# Sequence changes in a minibinder against a DUF2200 domain-containing protein

Target, a DUF2200 domain-containing protein from Rhodobacterales: MAGTKSTRETFAKMSFAKVYPMYLQKVEKKGRTLDELHAVITWLTGYDDDQIQGLINEDATFETVFDHADLNPNASLITGVICGYRVEDIDDPLIQQVRYLDKLVDELAKGRAMGKILR

Starting binder: DEAEEADEEILVDFFEEMLEALQKSKDGNMREAAKKIFKKFMKKSPGNPEIRKVMKELFEDIINFFIDD

Here is the predicted structure of the unmutated complex.
Amino acid sequence: MAGTKSTRETFAKMSFAKVYPMYLQKVEKKGRTLDELHAVITWLTGYDDDQIQGLINEDATFETVFDHADLNPNASLITGVICGYRVEDIDDPLIQQVRYLDKLVDELAKGRAMGKILR
Amino acid sequence: DEAEEADEEILVDFFEEMLEALQKSKDGNMREAAKKIFKKFMKKSPGNPEIRKVMKELFEDIINFFIDD
């Protein structure tokens, strides 16, 4: 049910600061590193490490994160299933952008080579 | 609509409280913590089938993405 009004509004208001430690925990359990997580976030959004920390410190919503991002032009090369839906088929731009990040984090956790993750 | 906004806040609160509970949980207890939060919030939305449906979907996403990966 990606793309419902309630789902879109929930994603828009979610705190990046609350999700970030769960992303880190997920990848570290599989032997990946904080530096690799930041590389994925930087590749997708254009934010450097200081900007990522700033978004955490200000408790930015995902809407704010992606509204101010310099989204990688190759983000549309991210395809496949995450959370039951094909990322490339998601119509709502905000939901799709959040799911792009989810997909990249999942690829880190699954051991994919960085050169394949960073399209 | 003010009622619709309150419903969406419940979903955000659910998601964030779920993640906080998981972050604080020891390995092996994450599923129980998630179920406890889910049951708590399902009781807050009796008779609102749309909110309950989205909440179940979010619960399943959290389980699959953060716990069962």

All structures and outcomes here were computed, and none was measured by experiment.

## Round 1

Model output for a binder with aspartate in place of Glu8, alanine in place of Glu16, glutamate in place of Leu22 and methionine in place of Phe65 showed greatly impaired binding. Ala16 lost a hydrogen bond to the target's Ser15 backbone, Met65 lost contact with target Tyr23, and Glu22 put a charge against the target's hydrophobic Met22. Any of these might have contributed, and the starting design remained the parent sequence.

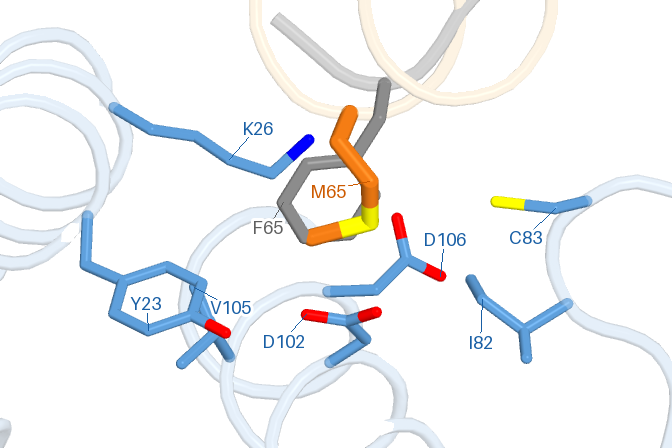
Methionine (orange) in place of Phe65 (gray), with target residues including Tyr23, Lys26 and Ile82 (blue). Throughout, dashed lines are the polar contacts of just the one model drawn; a bond that most other predictions lack is treated as absent in the text.

## Round 2

With isoleucine in place of Phe15 and glutamine in place of Phe66, the binder's predicted grip loosened sharply. The old rings had rested on target Met14, Met22 and Tyr23. Losing that hydrophobic cover was a plausible cause, but the variant could not be placed reliably on the target. Neither change was kept.

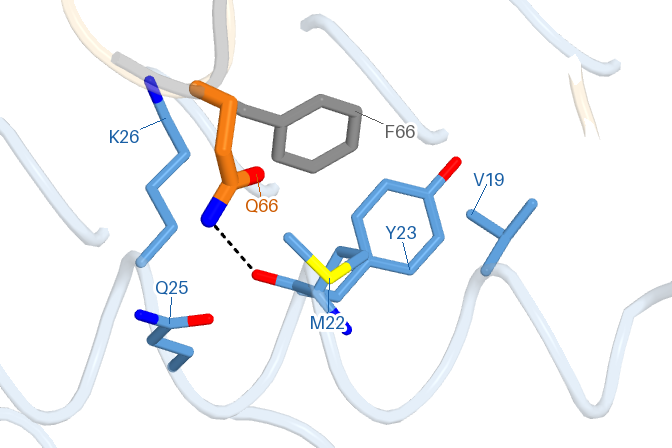
Glutamine in place of Phe66, with target Met22 and Tyr23.

## Round 3

After receiving glutamate in place of Asp61 and isoleucine in place of Phe65, the binder likely bound much more loosely. Glu61 preserved the salt bridge to target Arg99. Ile65 kept a backbone hydrogen bond to target Lys26 but packed only against target Cys83, suggesting that its β-branched shape filled the site poorly. Binder Glu16 also lost its hydrogen bond. The pair was dropped.

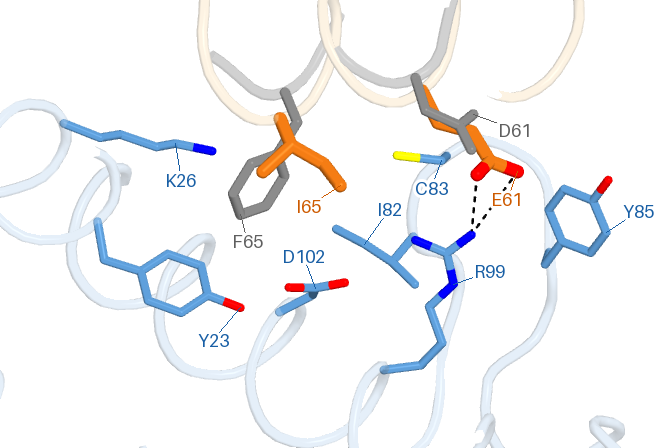
Isoleucine in place of Phe65 and glutamate in place of Asp61, with target Cys83 and Arg99.

## Round 4

Should the binder carry isoleucine in place of Phe15 and glutamine in place of Ile51, the prediction ran, recognition would continue essentially unaltered. Ile15 still met target Met14, and Gln51 gave up only a faint touch on target Ser6. Neither was adopted, but the tolerance of Ile15 pointed to Gln66 as the likelier liability in round 2.

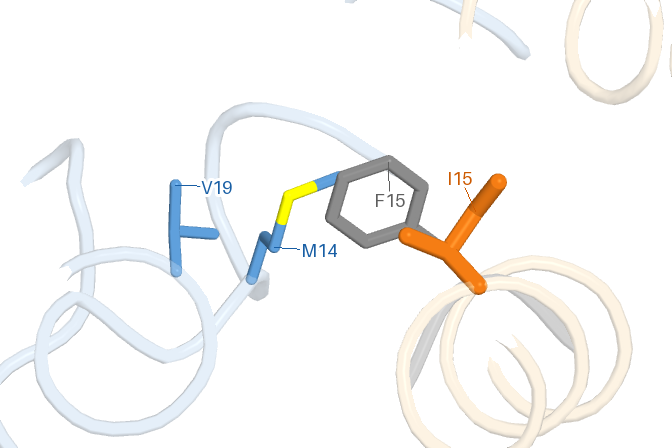
Isoleucine in place of Phe15, with target Met14 and Val19.

## Round 5

A variant with leucine in place of Glu50 and tryptophan in place of Phe65 was set against the parent sequence, and its computed binding was far inferior. Leu50 only grazed target Ala2 and Gly3. Trp65 exchanged target Cys83 for Asp106, while binder Val12 left target Thr10. The bulkier ring may have shifted the binder, though its effect was not isolated. Both changes were discarded.

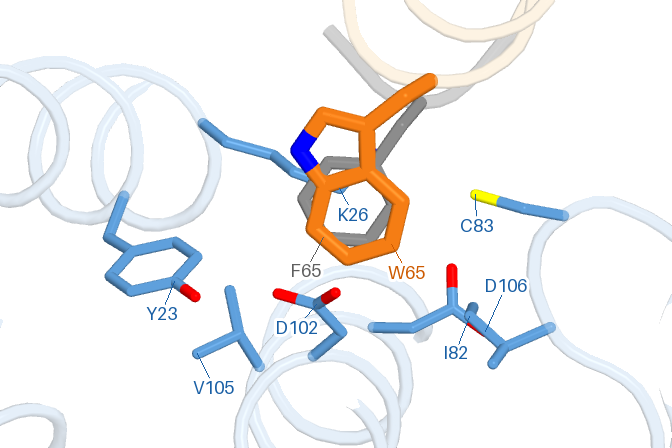
Tryptophan in place of Phe65, with target Ile82, Cys83 and Asp106.

## Round 6

With valine in place of Leu19 and isoleucine in place of Leu58, predicted binding was preserved. The shorter Val19 lost target Val19 but held target Met22, and position 58 stayed in marginal contact. Both sites seemed to accept a related aliphatic side chain, and the parent sequence stood.

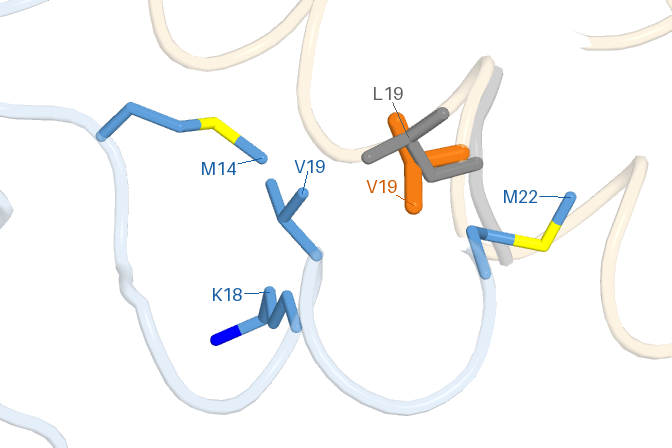
Valine in place of Leu19, with target Val19 and Met22.

## Round 7

Model output for valine in place of Glu8 and phenylalanine in place of Glu57 showed improved binding. Glu8 had sat near the like charge of target Glu9, whereas Val8 packed against target Glu9 and Lys13. Position 57 moved from target Met1 to Ala2, Phe11 and Tyr85. Relief of repulsion and new aromatic packing could each have helped, and both changes entered the parent sequence.

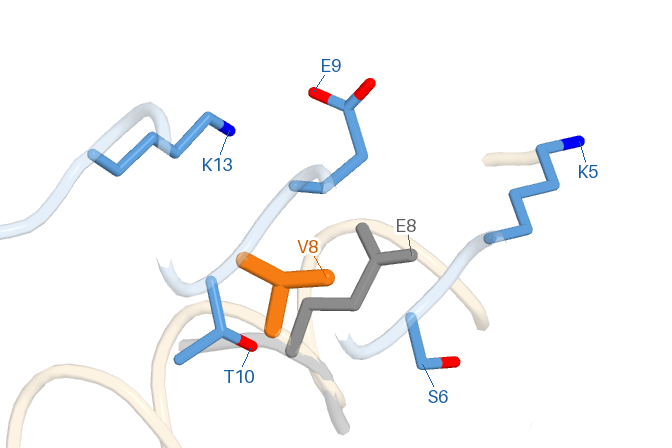
Valine in place of Glu8, with target Glu9 and Lys13.

## Round 8

With aspartate in place of Glu2 and phenylalanine in place of Val54, the modelled grip neither tightened nor loosened appreciably. Position 2 made no lasting contact. Phe54 reached target Met1 and Thr7, but this extra packing near the chain end brought no evident benefit, and the pair was left behind.

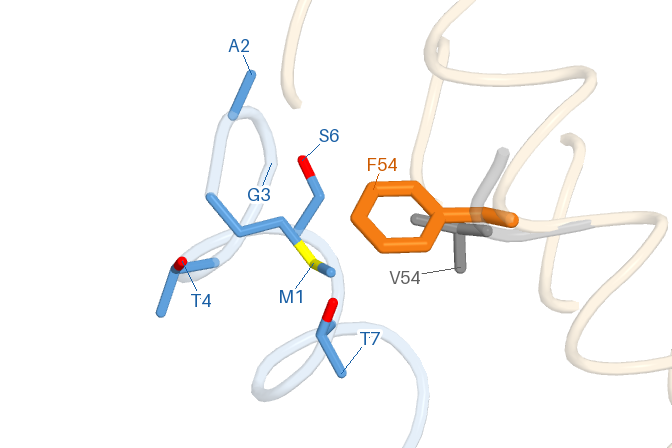
Phenylalanine in place of Val54, with target Met1 and Thr7.

## Round 9

After taking lysine in place of Glu16, proline in place of Leu22, leucine in place of Phe57 and methionine in place of Leu58, the binder likely bound far more loosely. Positions 22 and 57 disengaged, while Lys16 lost the hydrogen bond to target Ser15 and brought a like charge toward target Lys18. Proline may also have distorted the first helix. None was retained.

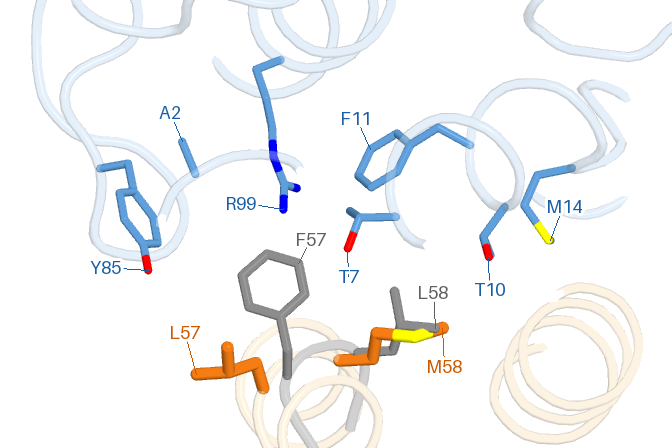
Leucine in place of Phe57 and methionine in place of Leu58, with target Thr10, Phe11 and Tyr85.

## Round 10

Should serine stand in place of Glu4 and methionine in place of Ile63, recognition was expected to continue much as before. Ser4 gave up the salt bridge to target Lys5, which therefore seemed dispensable, and position 63 stayed clear of the target. The parent sequence was unchanged.

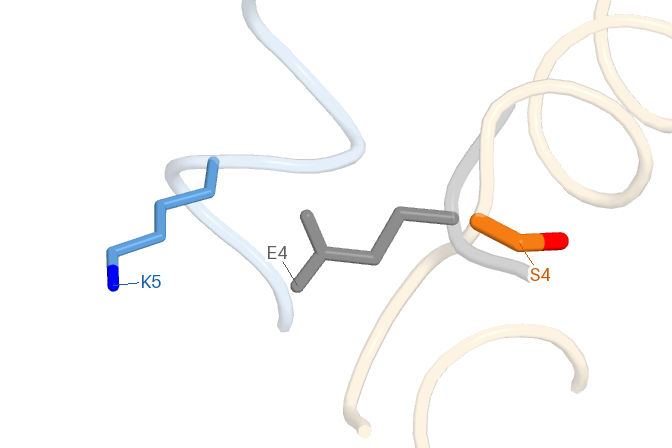
Serine in place of Glu4, with target Lys5.

## Round 11

A variant with aspartate in place of Glu4, tyrosine in place of Phe15, leucine in place of Glu16 and aspartate in place of Leu22 was compared with the parent sequence, and its predicted binding was far inferior. Asp4 left target Lys5, Leu16 could not hydrogen-bond to target Ser15, and Asp22 left target Met22. Binder Asp27 also lost its salt bridge to target Lys29. As in rounds 1 and 9, positions 16 and 22 changed together, so their effects could not be separated. The variant was dropped.

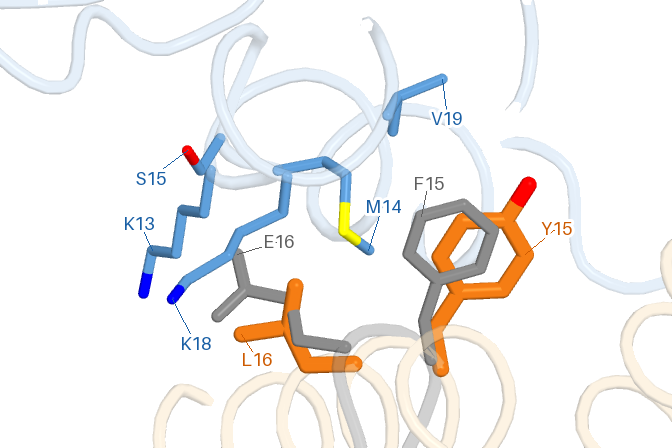
Leucine in place of Glu16 and tyrosine in place of Phe15, with target Met14, Ser15 and Lys18.

## Round 12

With aspartate in place of Glu2 and leucine in place of Phe65, computed binding was preserved. Leu65 lost target Tyr23 and Val105 but kept Ile82, Cys83, Asp102 and the hydrogen bond to Lys26, while binder Asn64 gained target Cys83. A ring was apparently unnecessary here, although the pair was not adopted.

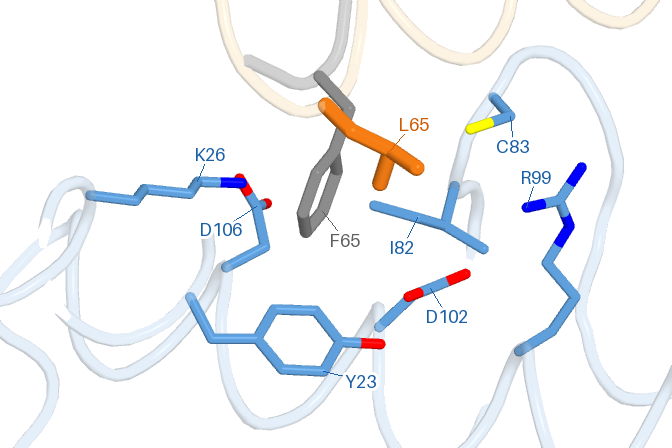
Leucine in place of Phe65, with target Ile82, Cys83 and Asp102.

## Round 13

Model output for valine in place of Leu19, lysine in place of Glu50, proline in place of Leu58 and tyrosine in place of Phe66 showed severely impaired binding. No dependable complex emerged, so contacts could not explain the result. Proline may have broken the third helix, or the tyrosine hydroxyl may have suited target Met22 and Tyr23 poorly. Nothing was carried forward.

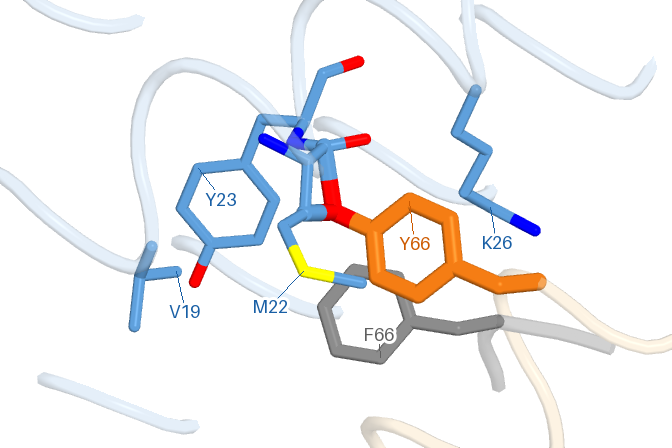
Tyrosine in place of Phe66, with target Met22 and Tyr23.

## Round 14

With glutamine in place of Met30 and leucine in place of Phe65, the predicted grip stayed about the same. Gln30 only brushed the target, and Leu65 repeated its earlier contacts. Binder Glu16 lost its hydrogen bond to target Ser15, suggesting that this bond alone did not account for earlier losses. The parent sequence stood.

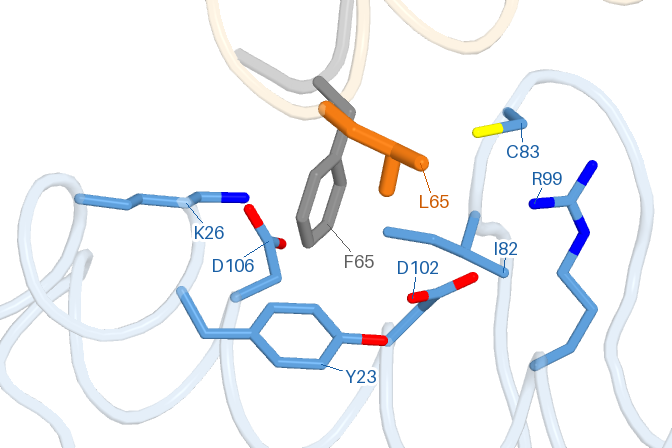
Leucine in place of Phe65, with target Lys26, Ile82 and Cys83.

## Round 15

After receiving lysine in place of Glu50 and alanine in place of Lys53, the binder likely bound as before. Position 50 traded a hydrogen bond to the target's Gly3 backbone for contact with target Ala2, which position 53 released. This edge seemed permissive, and neither change was kept.

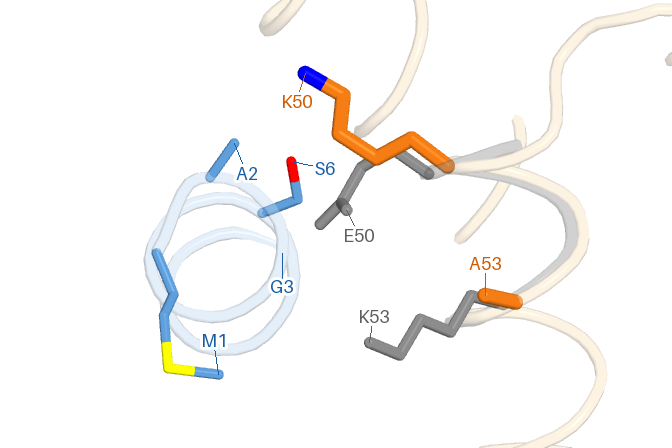
Lysine in place of Glu50 and alanine in place of Lys53, with target Ala2 and Gly3.

## Round 16

Should the binder carry aspartate in place of Glu2, serine in place of Met18, leucine in place of Phe65 and asparagine in place of Asp69, recognition was predicted to improve. Asn69 settled against target Lys26, which Asp69 had only skimmed in the parent sequence, and binder Asp27 added packing on target Lys29. Asp2 and Leu65 had been neutral in round 12, implicating Asn69, an indirect effect of the noncontacting Ser18, or the combination. All four joined the parent sequence.

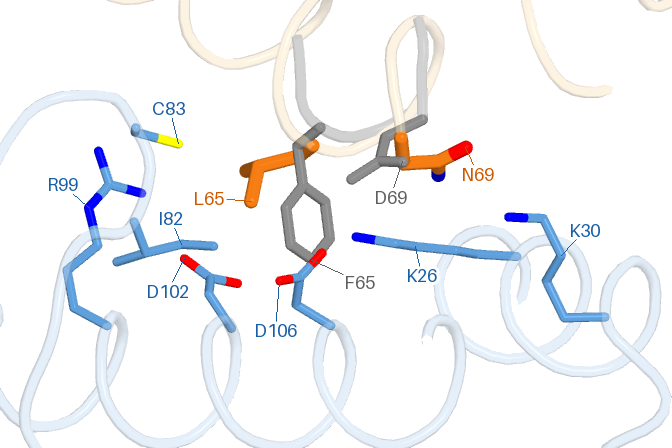
Leucine in place of Phe65 and asparagine in place of Asp69, with target Lys26, Lys30 and Cys83.

## Round 17

A variant with valine in place of Ala3 and valine in place of Ile10 was set against the parent sequence, and its modelled binding was practically indistinguishable. Val3 gained target Lys5 and Ser6 without apparent benefit, and position 10 remained outside the interface. Neither was adopted.

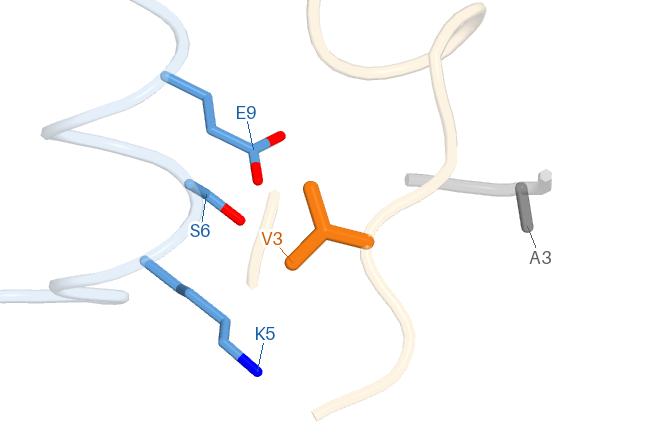
Valine in place of Ala3, with the old binder laid onto the new pose beside target Lys5, Ser6 and Glu9.

## Final design

The best sequence came from round 16: DDAEEADVEILVDFFEESLEALQKSKDGNMREAAKKIFKKFMKKSPGNPEIRKVMKFLFEDIINLFIDN

It carried Asp2, Val8, Ser18, Phe57, Leu65 and Asn69. Its interface was modelled with confidence, and its predicted binding was far better than that of the starting design.

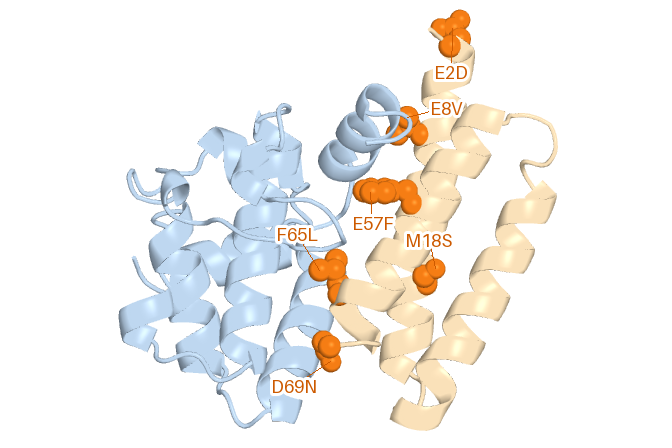
The final complex, with the target pale blue, the binder pale orange and side chains that differ from the start as orange spheres.

## What the predictions favored

Along the binder's first helix, the predictions favored hydrophobic side chains at 15, 19 and 22 against target Met14, Val19 and Met22, with isoleucine tolerated at 15 and valine at 19. Uncharged Val8 beside target Glu9 and aromatic Phe57 near target Tyr85 were favored as a pair. Acidic binder residues at 20, 27 and 61 met target Lys18, Lys29 and Arg99, though their individual worth was not tested.

On the third helix, the best models kept Phe66 against target Met22 and Tyr23, and leucine or phenylalanine at 65 against target Ile82 and Cys83. Shape seemed to matter at 65, although contacts alone did not explain the preference, since methionine touched every residue that leucine did.

Extra packing near the target's N terminus from binder position 3 or 54 offered little. The large predicted losses all came from combined changes, so the binder features to avoid remained suspects: charge at 22, especially alongside replacement of Glu16; methionine, isoleucine or tryptophan at 65; glutamine or tyrosine at 66; and proline within a helix.